# Mutational analysis of a minibinder against a HicB-like antitoxin

The target is a HicB-like antitoxin domain-containing protein from Eubacteriales. Its binding site comprises a helical face, neighbouring strands and several loops, and mixes hydrophobic side chains with many acidic ones.

Target sequence: MKQVYPTFIVNTNDGSEHPFLVCVPDMEIFTEGDTFADAIEMARDAIGLTGISMEDHKEQLPVPSDQNTAIGKVKHDTEDIDFSKGILTYVDVDFSEYRKKIDTKTVRRNVALPSWLNYEAEHAGINVSRVLQEALMNVLNVKRNI

Starting sequence of the 72-residue helical minibinder: ESVREELERKAPNAGFFLAAFRQMERFSPEFAERFLEVLEGGATGAELDERLNRVFLEFMEDLKERVKSRHR

Co-folded model of the target and the binder:
Amino acid sequence: MKQVYPTFIVNTNDGSEHPFLVCVPDMEIFTEGDTFADAIEMARDAIGLTGISMEDHKEQLPVPSDQNTAIGKVKHDTEDIDFSKGILTYVDVDFSEYRKKIDTKTVRRNVALPSWLNYEAEHAGINVSRVLQEALMNVLNVKRNI
Amino acid sequence: ESVREELERKAPNAGFFLAAFRQMERFSPEFAERFLEVLEGGATGAELDERLNRVFLEFMEDLKERVKSRHR
Repeated sequence: MKQVYPTFIVNTNDGSEHPFLVCVPDMEIFTEGDTFADAIEMARDAIGLTGISMEDHKEQLPVPSDQNTAIGKVKHDTEDIDFSKGILTYVDVDFSEYRKKIDTKTVRRNVALPSWLNYEAEHAGINVSRVLQEALMNVLNVKRNI
Repeated sequence: ESVREELERKAPNAGFFLAAFRQMERFSPEFAERFLEVLEGGATGAELDERLNRVFLEFMEDLKERVKSRHR
């Protein structure tokens, strides 16, 4: 199921490793990022992990707030960080797709190769499965998991 | 031995916990070490799941408090 949560991002510009602070008020999520783009991805990851945990423990996901309600939720900070004065964005998470993204299980897949190519790969001692995985990661611009 | 391999061997929800562990590595090495201590202990199955989930929830609460206490 896809949900879209209001998310507030404040750039502290304080020289720290993670100067972009993030609040997702409907889920009471707080996280950080090193750039604005990174902060959005950290928000997406935090929402995904928290939402999966809630689903797995039979808890209902919070209903996303409208803008005014979300602003009200973040205004009760002290004089230090006022998330309501940051950038308001909306972060979408498809929880079924997020579960697939973090799934570590290997899936077996049949592929067809030209006979001559299979012959050359075998005689060169090439691990076809590993080469395929590396090629797909390159095409998709993703990093290999541990 | 990798964290992924040990999680797959001992816990039912390896993907979730690996992703959670990576968040801890990034934001709080102390919590990443606590996660590893629990993982390397004797618990397996449902008991391990409960203990690892508790570490994750404590990490999220600690990060929440850290972010709320940052000054600008």

Every structure and binding effect described here is predicted by computation rather than measured. Each variant is made from the best design so far, called the reference, and compared with it. All mutations are in the binder.

## The target's strands and the region around Thr104

Leu63→His replaces a helix 4 leucine that rests against target Thr31. When this mutation is applied, contact with the target should strengthen. The histidine still touches Thr31 and also reaches target Glu32, with which it forms a hydrogen bond. A polar ring probably suits this acidic strand, although a few contacts elsewhere lapse. His63 is carried forward.

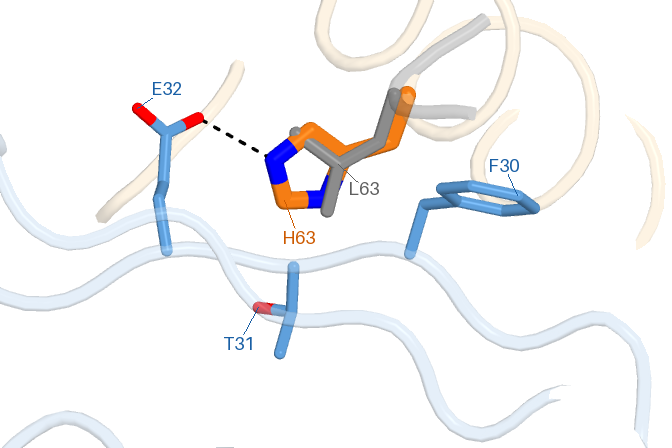
Leu63→His beside target Phe30, Thr31 and Glu32, with the old side chain in gray, the new one in orange and target residues in blue. Only one of the repeated predictions is pictured each time, with dashes for its possible hydrogen bonds; a bond that most other predictions lack is treated as absent in the text.

Gly15→Tyr adds a large ring to helix 2, where the glycine only grazes target Ile102 and Thr104. Where this change is made, the binder's predicted affinity falls steeply. The tyrosine meets Ile102, but the binder shifts, and its Arg4 and Glu8 lose their contacts with target Thr104. There seems to be too little room for such bulk in the original orientation.

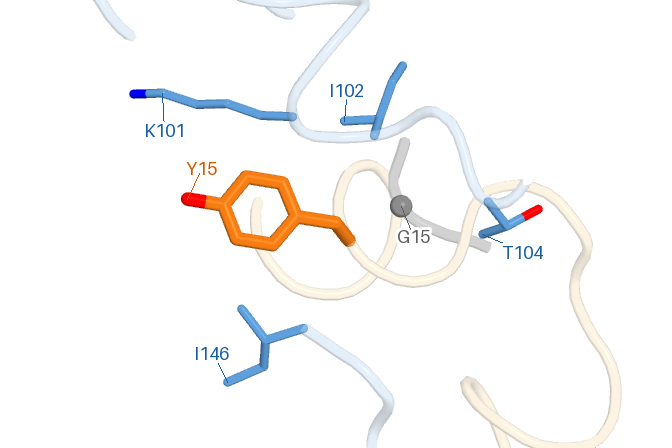
Gly15→Tyr with target Lys101, Ile102, Thr104 and Ile146.

Phe27→Ile alters a helix 2 residue whose ring lies against target His18, Glu32 and Met42. The mutant should bind the target far less avidly than the reference. Isoleucine touches target Thr31, Glu32 and Met42 but misses His18, while binder Arg26 loses a salt bridge and binder His63 its hydrogen bond. Hydrophobicity alone appears insufficient without the reach and flat shape of the ring.

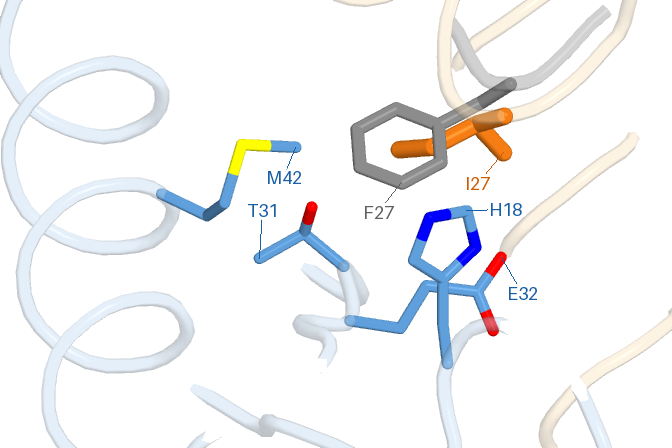
Phe27→Ile among target His18, Thr31, Glu32 and Met42.

Glu8→Asp shortens a helix 1 side chain that is hydrogen-bonded to target Thr104. The predicted consequence is weakened binding. Aspartate retains both the charge and the hydrogen bond, so the contacts do not explain the loss.

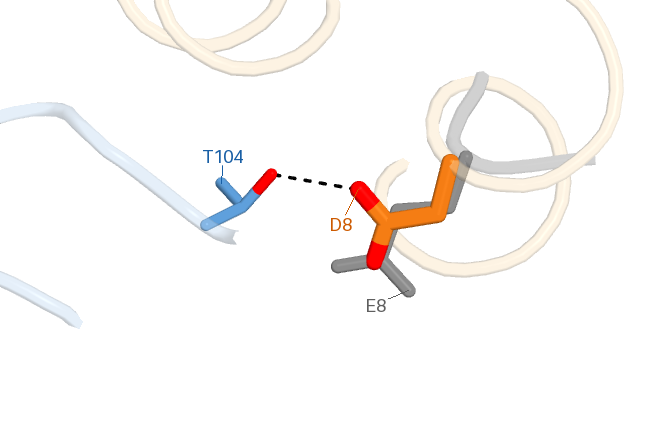
Glu8→Asp next to target Thr104.

His63→Gln replaces the histidine that spans target Thr31 and Glu32 and bonds to the latter. When it is applied, binding should persist essentially unchanged. Glutamine lies against Thr31 and forms its hydrogen bond there instead, suggesting that either polar link to this strand serves. The reference keeps His63.

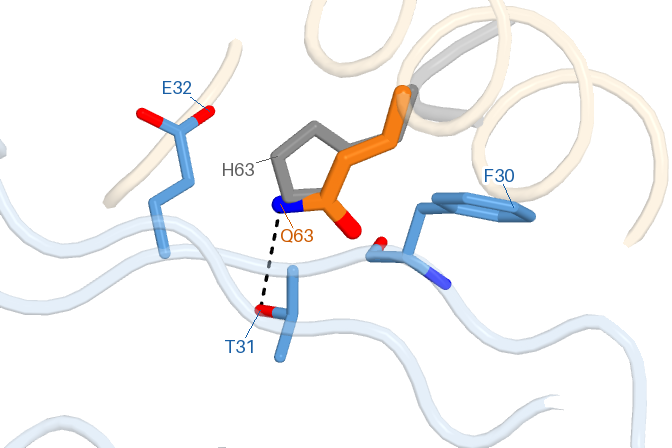
His63→Gln alongside target Phe30, Thr31 and Glu32.

Phe27→Gln puts an amide in place of the ring that contacts target His18, Glu32 and Met42. With this substitution, modelled affinity drops sharply. Glutamine stays against Met42 and hydrogen-bonds to target Thr31, but it gives up His18 and Glu32, and binder His63 again loses its bond to Glu32. Taken with the isoleucine result, this points to a preference for the aromatic ring.

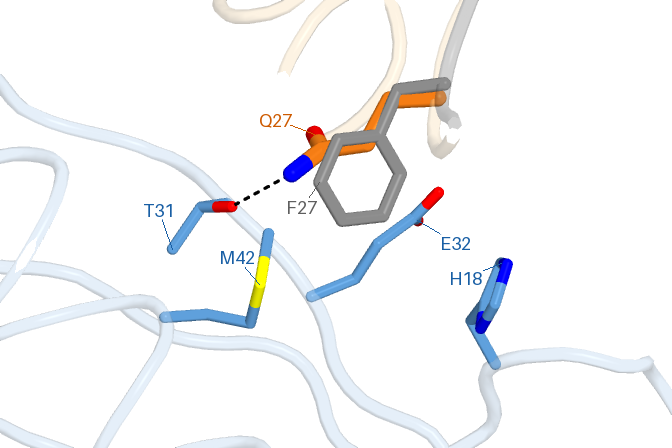
Phe27→Gln with target His18, Thr31, Glu32 and Met42.

Glu8→Thr exchanges the glutamate bonded to target Thr104 for a short, neutral, branched residue. This mutant should bind less avidly than the reference. Threonine scarcely reaches Thr104, and the hydrogen bond disappears. That loss may contribute, but it cannot be a general explanation for this position, because aspartate keeps the bond and also fares worse.

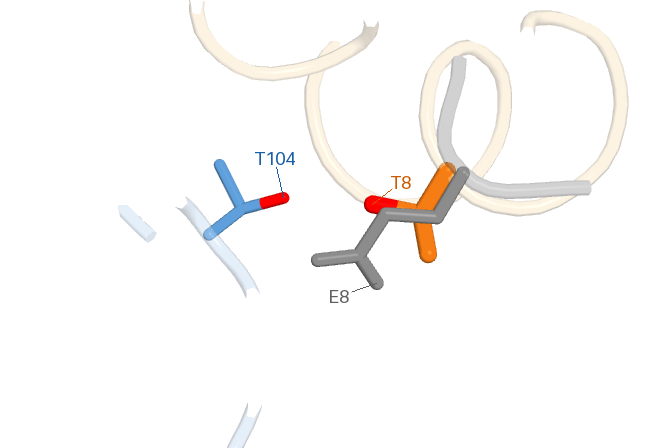
Glu8→Thr near target Thr104.

## Charged residues around the site

Lys64→Phe removes a helix 4 lysine that forms a salt bridge with target Glu28 and lies along target Phe30. The expected consequence is greatly weakened binding. The new ring touches target Glu28, Ile29 and Phe30, and binder His63 moves its hydrogen bond from target Glu32 to Thr31. The wider contact probably cannot compensate for placing a nonpolar ring beside a carboxylate that has lost its partner.

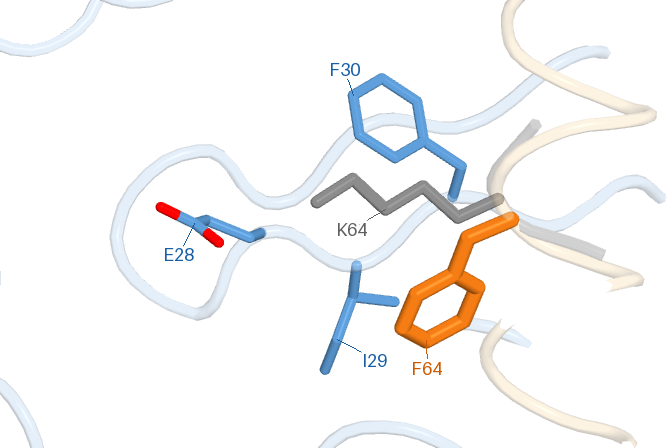
Lys64→Phe beside target Glu28, Ile29 and Phe30.

Arg26→Gln neutralizes a helix 2 arginine that pairs with target Asp34 and Asp38 and leans on target His18. When this mutation is applied, contact with the target should weaken. Glutamine only brushes target His18 and Met42, and both salt bridges are gone. Lost charge complementarity is the likely cause, and a new contact between binder Gln23 and target Leu49 does not offset it.

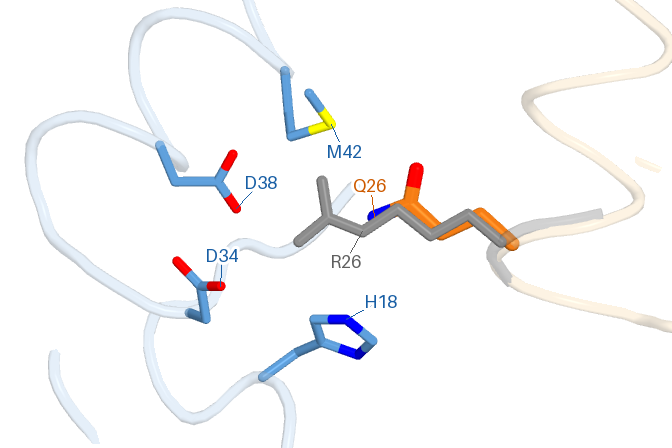
Arg26→Gln with target His18, Asp34, Asp38 and Met42.

Arg4→Glu reverses the charge of a helix 1 residue that touches target Thr104. Where this reversal is made, the binder's computed affinity climbs. Glutamate keeps the Thr104 contact and adds a salt bridge to target Arg144, plausibly turning repulsion between two arginines into attraction. The bridge appears only intermittently in later models, so the benefit may be broadly electrostatic. Glu4 joins His63 in the reference.

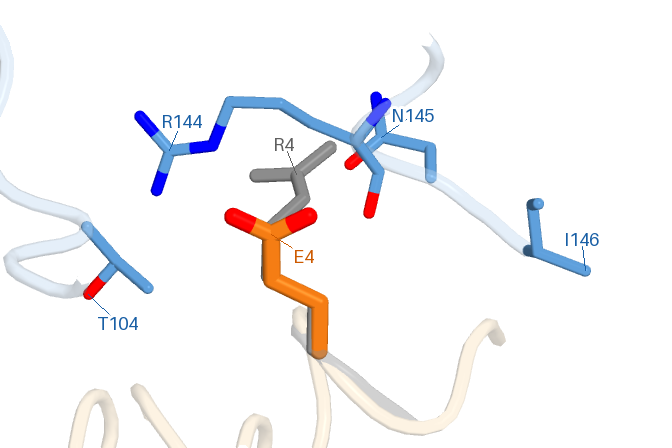
Arg4→Glu near target Thr104, Arg144, Asn145 and Ile146.

Ser69→Asn changes a residue at the end of helix 4 that has only marginal contact with target Asp80. The mutant should bind about as well as the reference does. Asparagine merely skims target Glu79 and Asp80, consistent with a peripheral position that contributes little with either side chain. Ser69 stays.

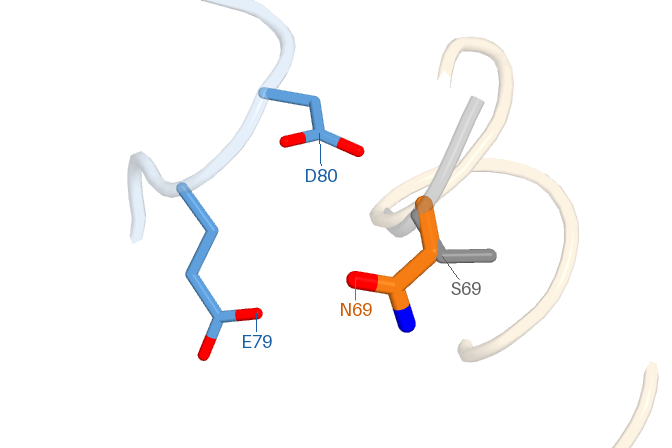
Ser69→Asn next to target Glu79 and Asp80.

His63→Gln, now made in the presence of binder Glu4, again replaces the ring that touches target Thr31 and bonds to target Glu32. The predicted consequence is preserved binding. Glutamine contacts target Phe30 and Thr31 and hydrogen-bonds to the latter, while binder Val67 regains contact with Glu32. As before, one polar link seems to substitute for the other, and His63 is retained.

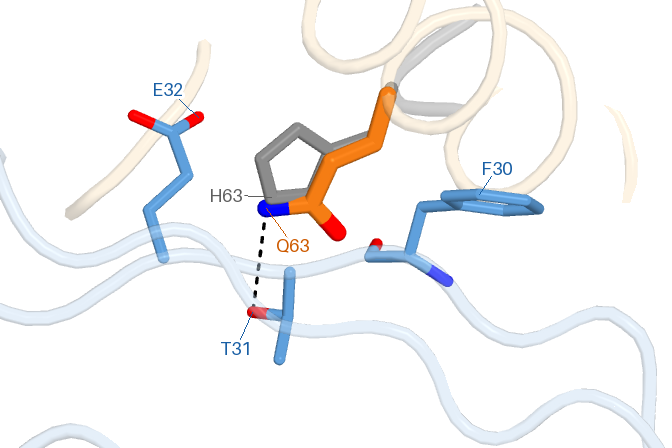
His63→Gln with target Phe30, Thr31 and Glu32.

## The target's helical face and peripheral loops

Asn53→His enlarges a helix 4 residue that hardly reaches target Ser53 and His57. When it is applied, the interaction should strengthen. The histidine sits against both residues and hydrogen-bonds to Ser53, so its greater reach probably closes a gap to the target helix. Farther along, binder Lys68 gains contact with target Thr78 and a hydrogen bond to the backbone of target Asp77, which may also help. The reference now carries Glu4, His53 and His63.

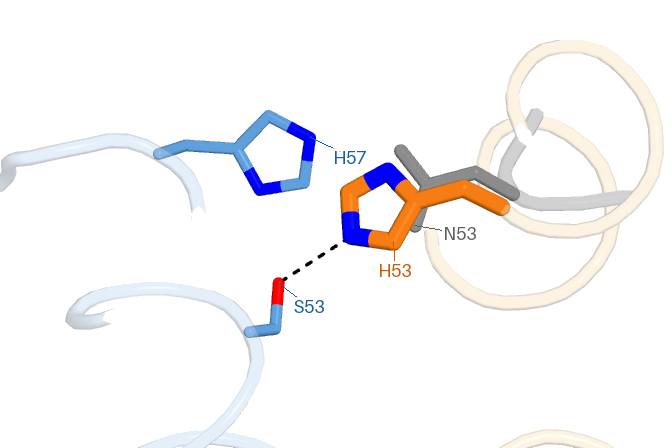
Asn53→His facing target Ser53 and His57.

Arg22→Lys replaces a helix 2 arginine that rests on the target's terminal Ile146 and hydrogen-bonds to its backbone. With this exchange, predicted affinity is preserved. Lysine makes only glancing contact with target Asn145, so the arginine's hold on the chain end appears dispensable, at least while the positive charge remains. The reference keeps Arg22.

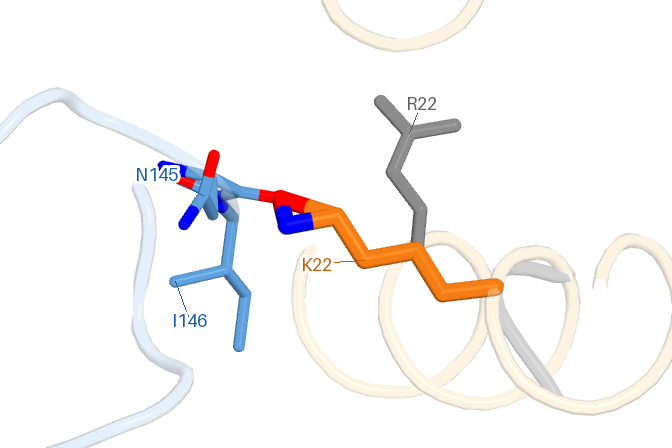
Arg22→Lys near target Asn145 and Ile146.

Glu8→Ser places a small hydroxyl side chain where glutamate hydrogen-bonds to target Thr104. This mutant should bind much as the reference does. Serine has little contact with Thr104 and lacks the bond, which therefore seems inessential. The contacts do not explain why serine is tolerated when aspartate and threonine are not, although those two are compared with an earlier reference. Glu8 is retained.

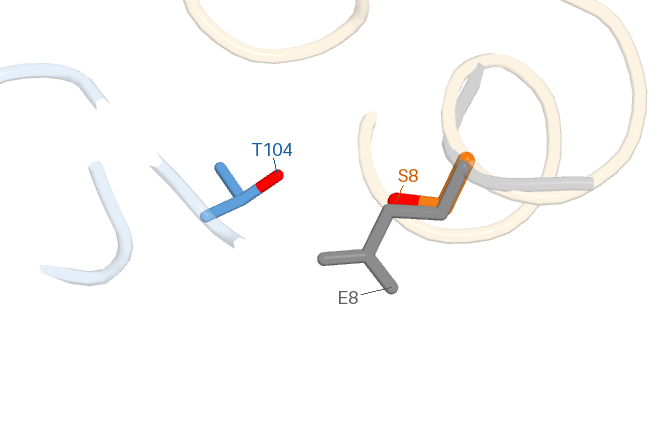
Glu8→Ser beside target Thr104.

## Hydrophobic surfaces at target Phe30 and Leu49

Val67→Trp greatly enlarges a helix 4 residue seated against target Leu21, Phe30 and Thr31. The computed consequence is much weaker binding. Tryptophan keeps these neighbours, extends to target Val22, Cys23, Thr78 and Ile81, and forms hydrogen bonds to the target backbone. However, binder His53, His63 and Lys68 each lose an interaction. The indole may wedge in at the expense of the surrounding fit, illustrating that more contacts need not make a better interface.

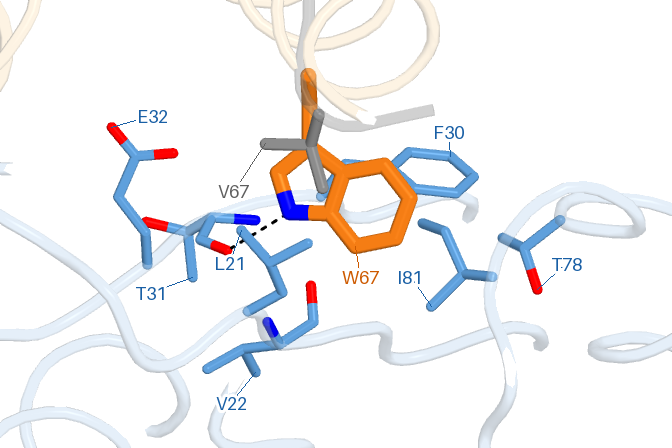
Val67→Trp among target Leu21, Val22, Phe30, Thr31, Thr78 and Ile81.

Ala20→Pro alters a helix 2 alanine that lightly touches target Leu49. When this mutation is applied, binding should weaken severely. Proline makes fuller contact with Leu49, but binder Phe16 loses target Ser53 and binder Glu8 loses its bond to target Thr104. Because proline lacks the backbone amide hydrogen that a helix uses for bonding, it probably distorts helix 2.

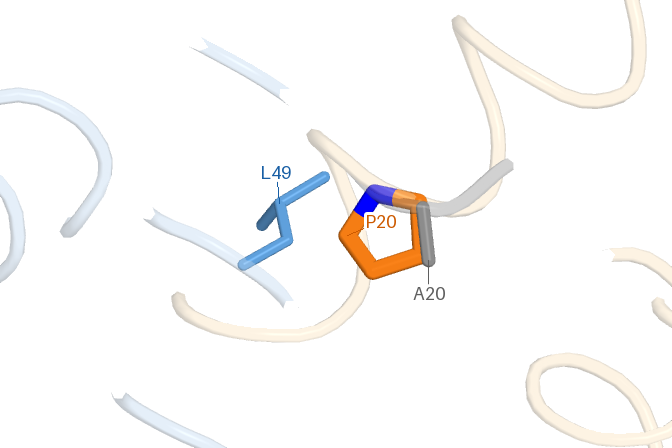
Ala20→Pro next to target Leu49.

Phe56→Ile removes a helix 4 ring that lies against target Leu49. Where this change is made, expected affinity falls a long way. Isoleucine has no persistent contact with the target, and binder His53 disengages from target Ser53 and His57. The phenylalanine seems both to span the distance to Leu49 and to hold the neighbouring histidine in position.

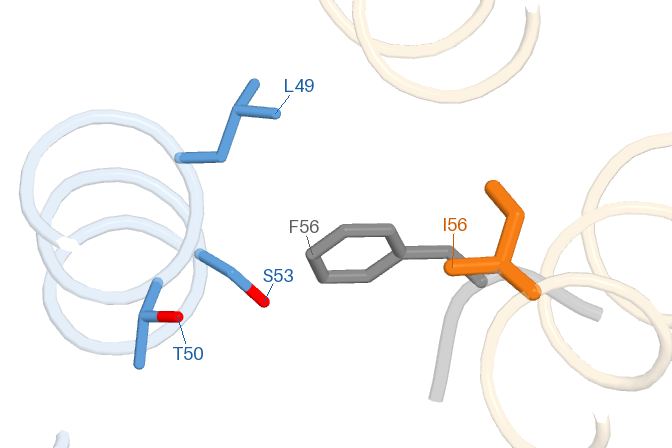
Phe56→Ile with target Leu49, Thr50 and Ser53.

Ala20→Leu adds hydrophobic bulk at the alanine that just reaches target Leu49. The mutant should bind less avidly than the reference. Leucine still only grazes Leu49, while binder Ala19 loses contact with that residue and binder His53 loses its hold on target Ser53. Since leucine suits helices, crowding of nearby side chains is a likelier cause than backbone distortion. Ala20 stays.

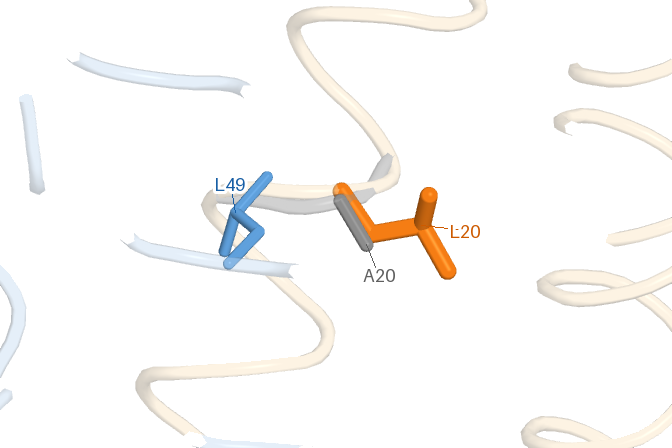
Ala20→Leu beside target Leu49.

## The interface as a whole

The best design is Arg4→Glu/Asn53→His/Leu63→His. It is predicted to bind far better than the starting design, and its interface is modelled with confidence.

Final sequence: ESVEEELERKAPNAGFFLAAFRQMERFSPEFAERFLEVLEGGATGAELDERLHRVFLEFMEDHKERVKSRHR

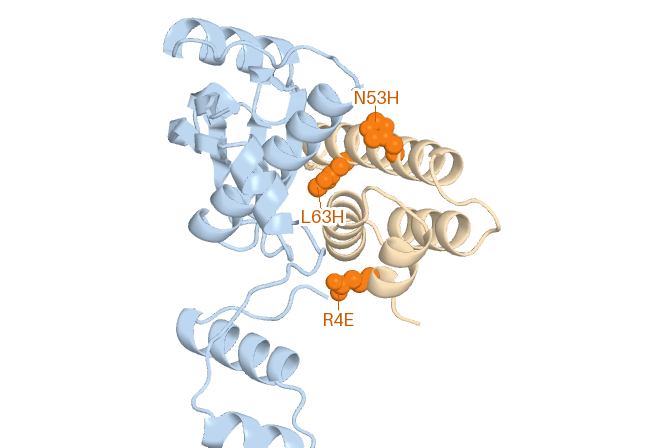
The final complex, with the target in pale blue, the binder in pale orange and the side chains of Arg4→Glu/Asn53→His/Leu63→His as orange spheres.

The predictions favor a binder whose helices 2 and 4 present closely fitted hydrophobic side chains. These include an aromatic ring at position 27 against target His18, Glu32 and Met42, another at 56 against target Leu49, and a compact valine at 67 on the strands. Binder Phe16 also covers the target helix, although no variant tests it.

Around this core, they favor complementary charges: binder Arg26 for target Asp34 and Asp38, binder Lys64 for target Glu28, and binder Glu4 near target Arg144. Binder Arg70, also untested, pairs with target Asp14 and Glu32. Polar side chains that both touch and hydrogen-bond are preferred at binder position 53, where histidine meets target Ser53, and at 63, where histidine or glutamine engages the strand.

Ser8, Lys22 and Asn69 are each tolerated in the binder without predicted gain. The predictions disfavor aspartate or threonine at 8, bulky replacements at 15, 20 and 67, proline at 20, removal of the positive charge at 26 or 64, and loss of the aromatic ring at 27 or 56.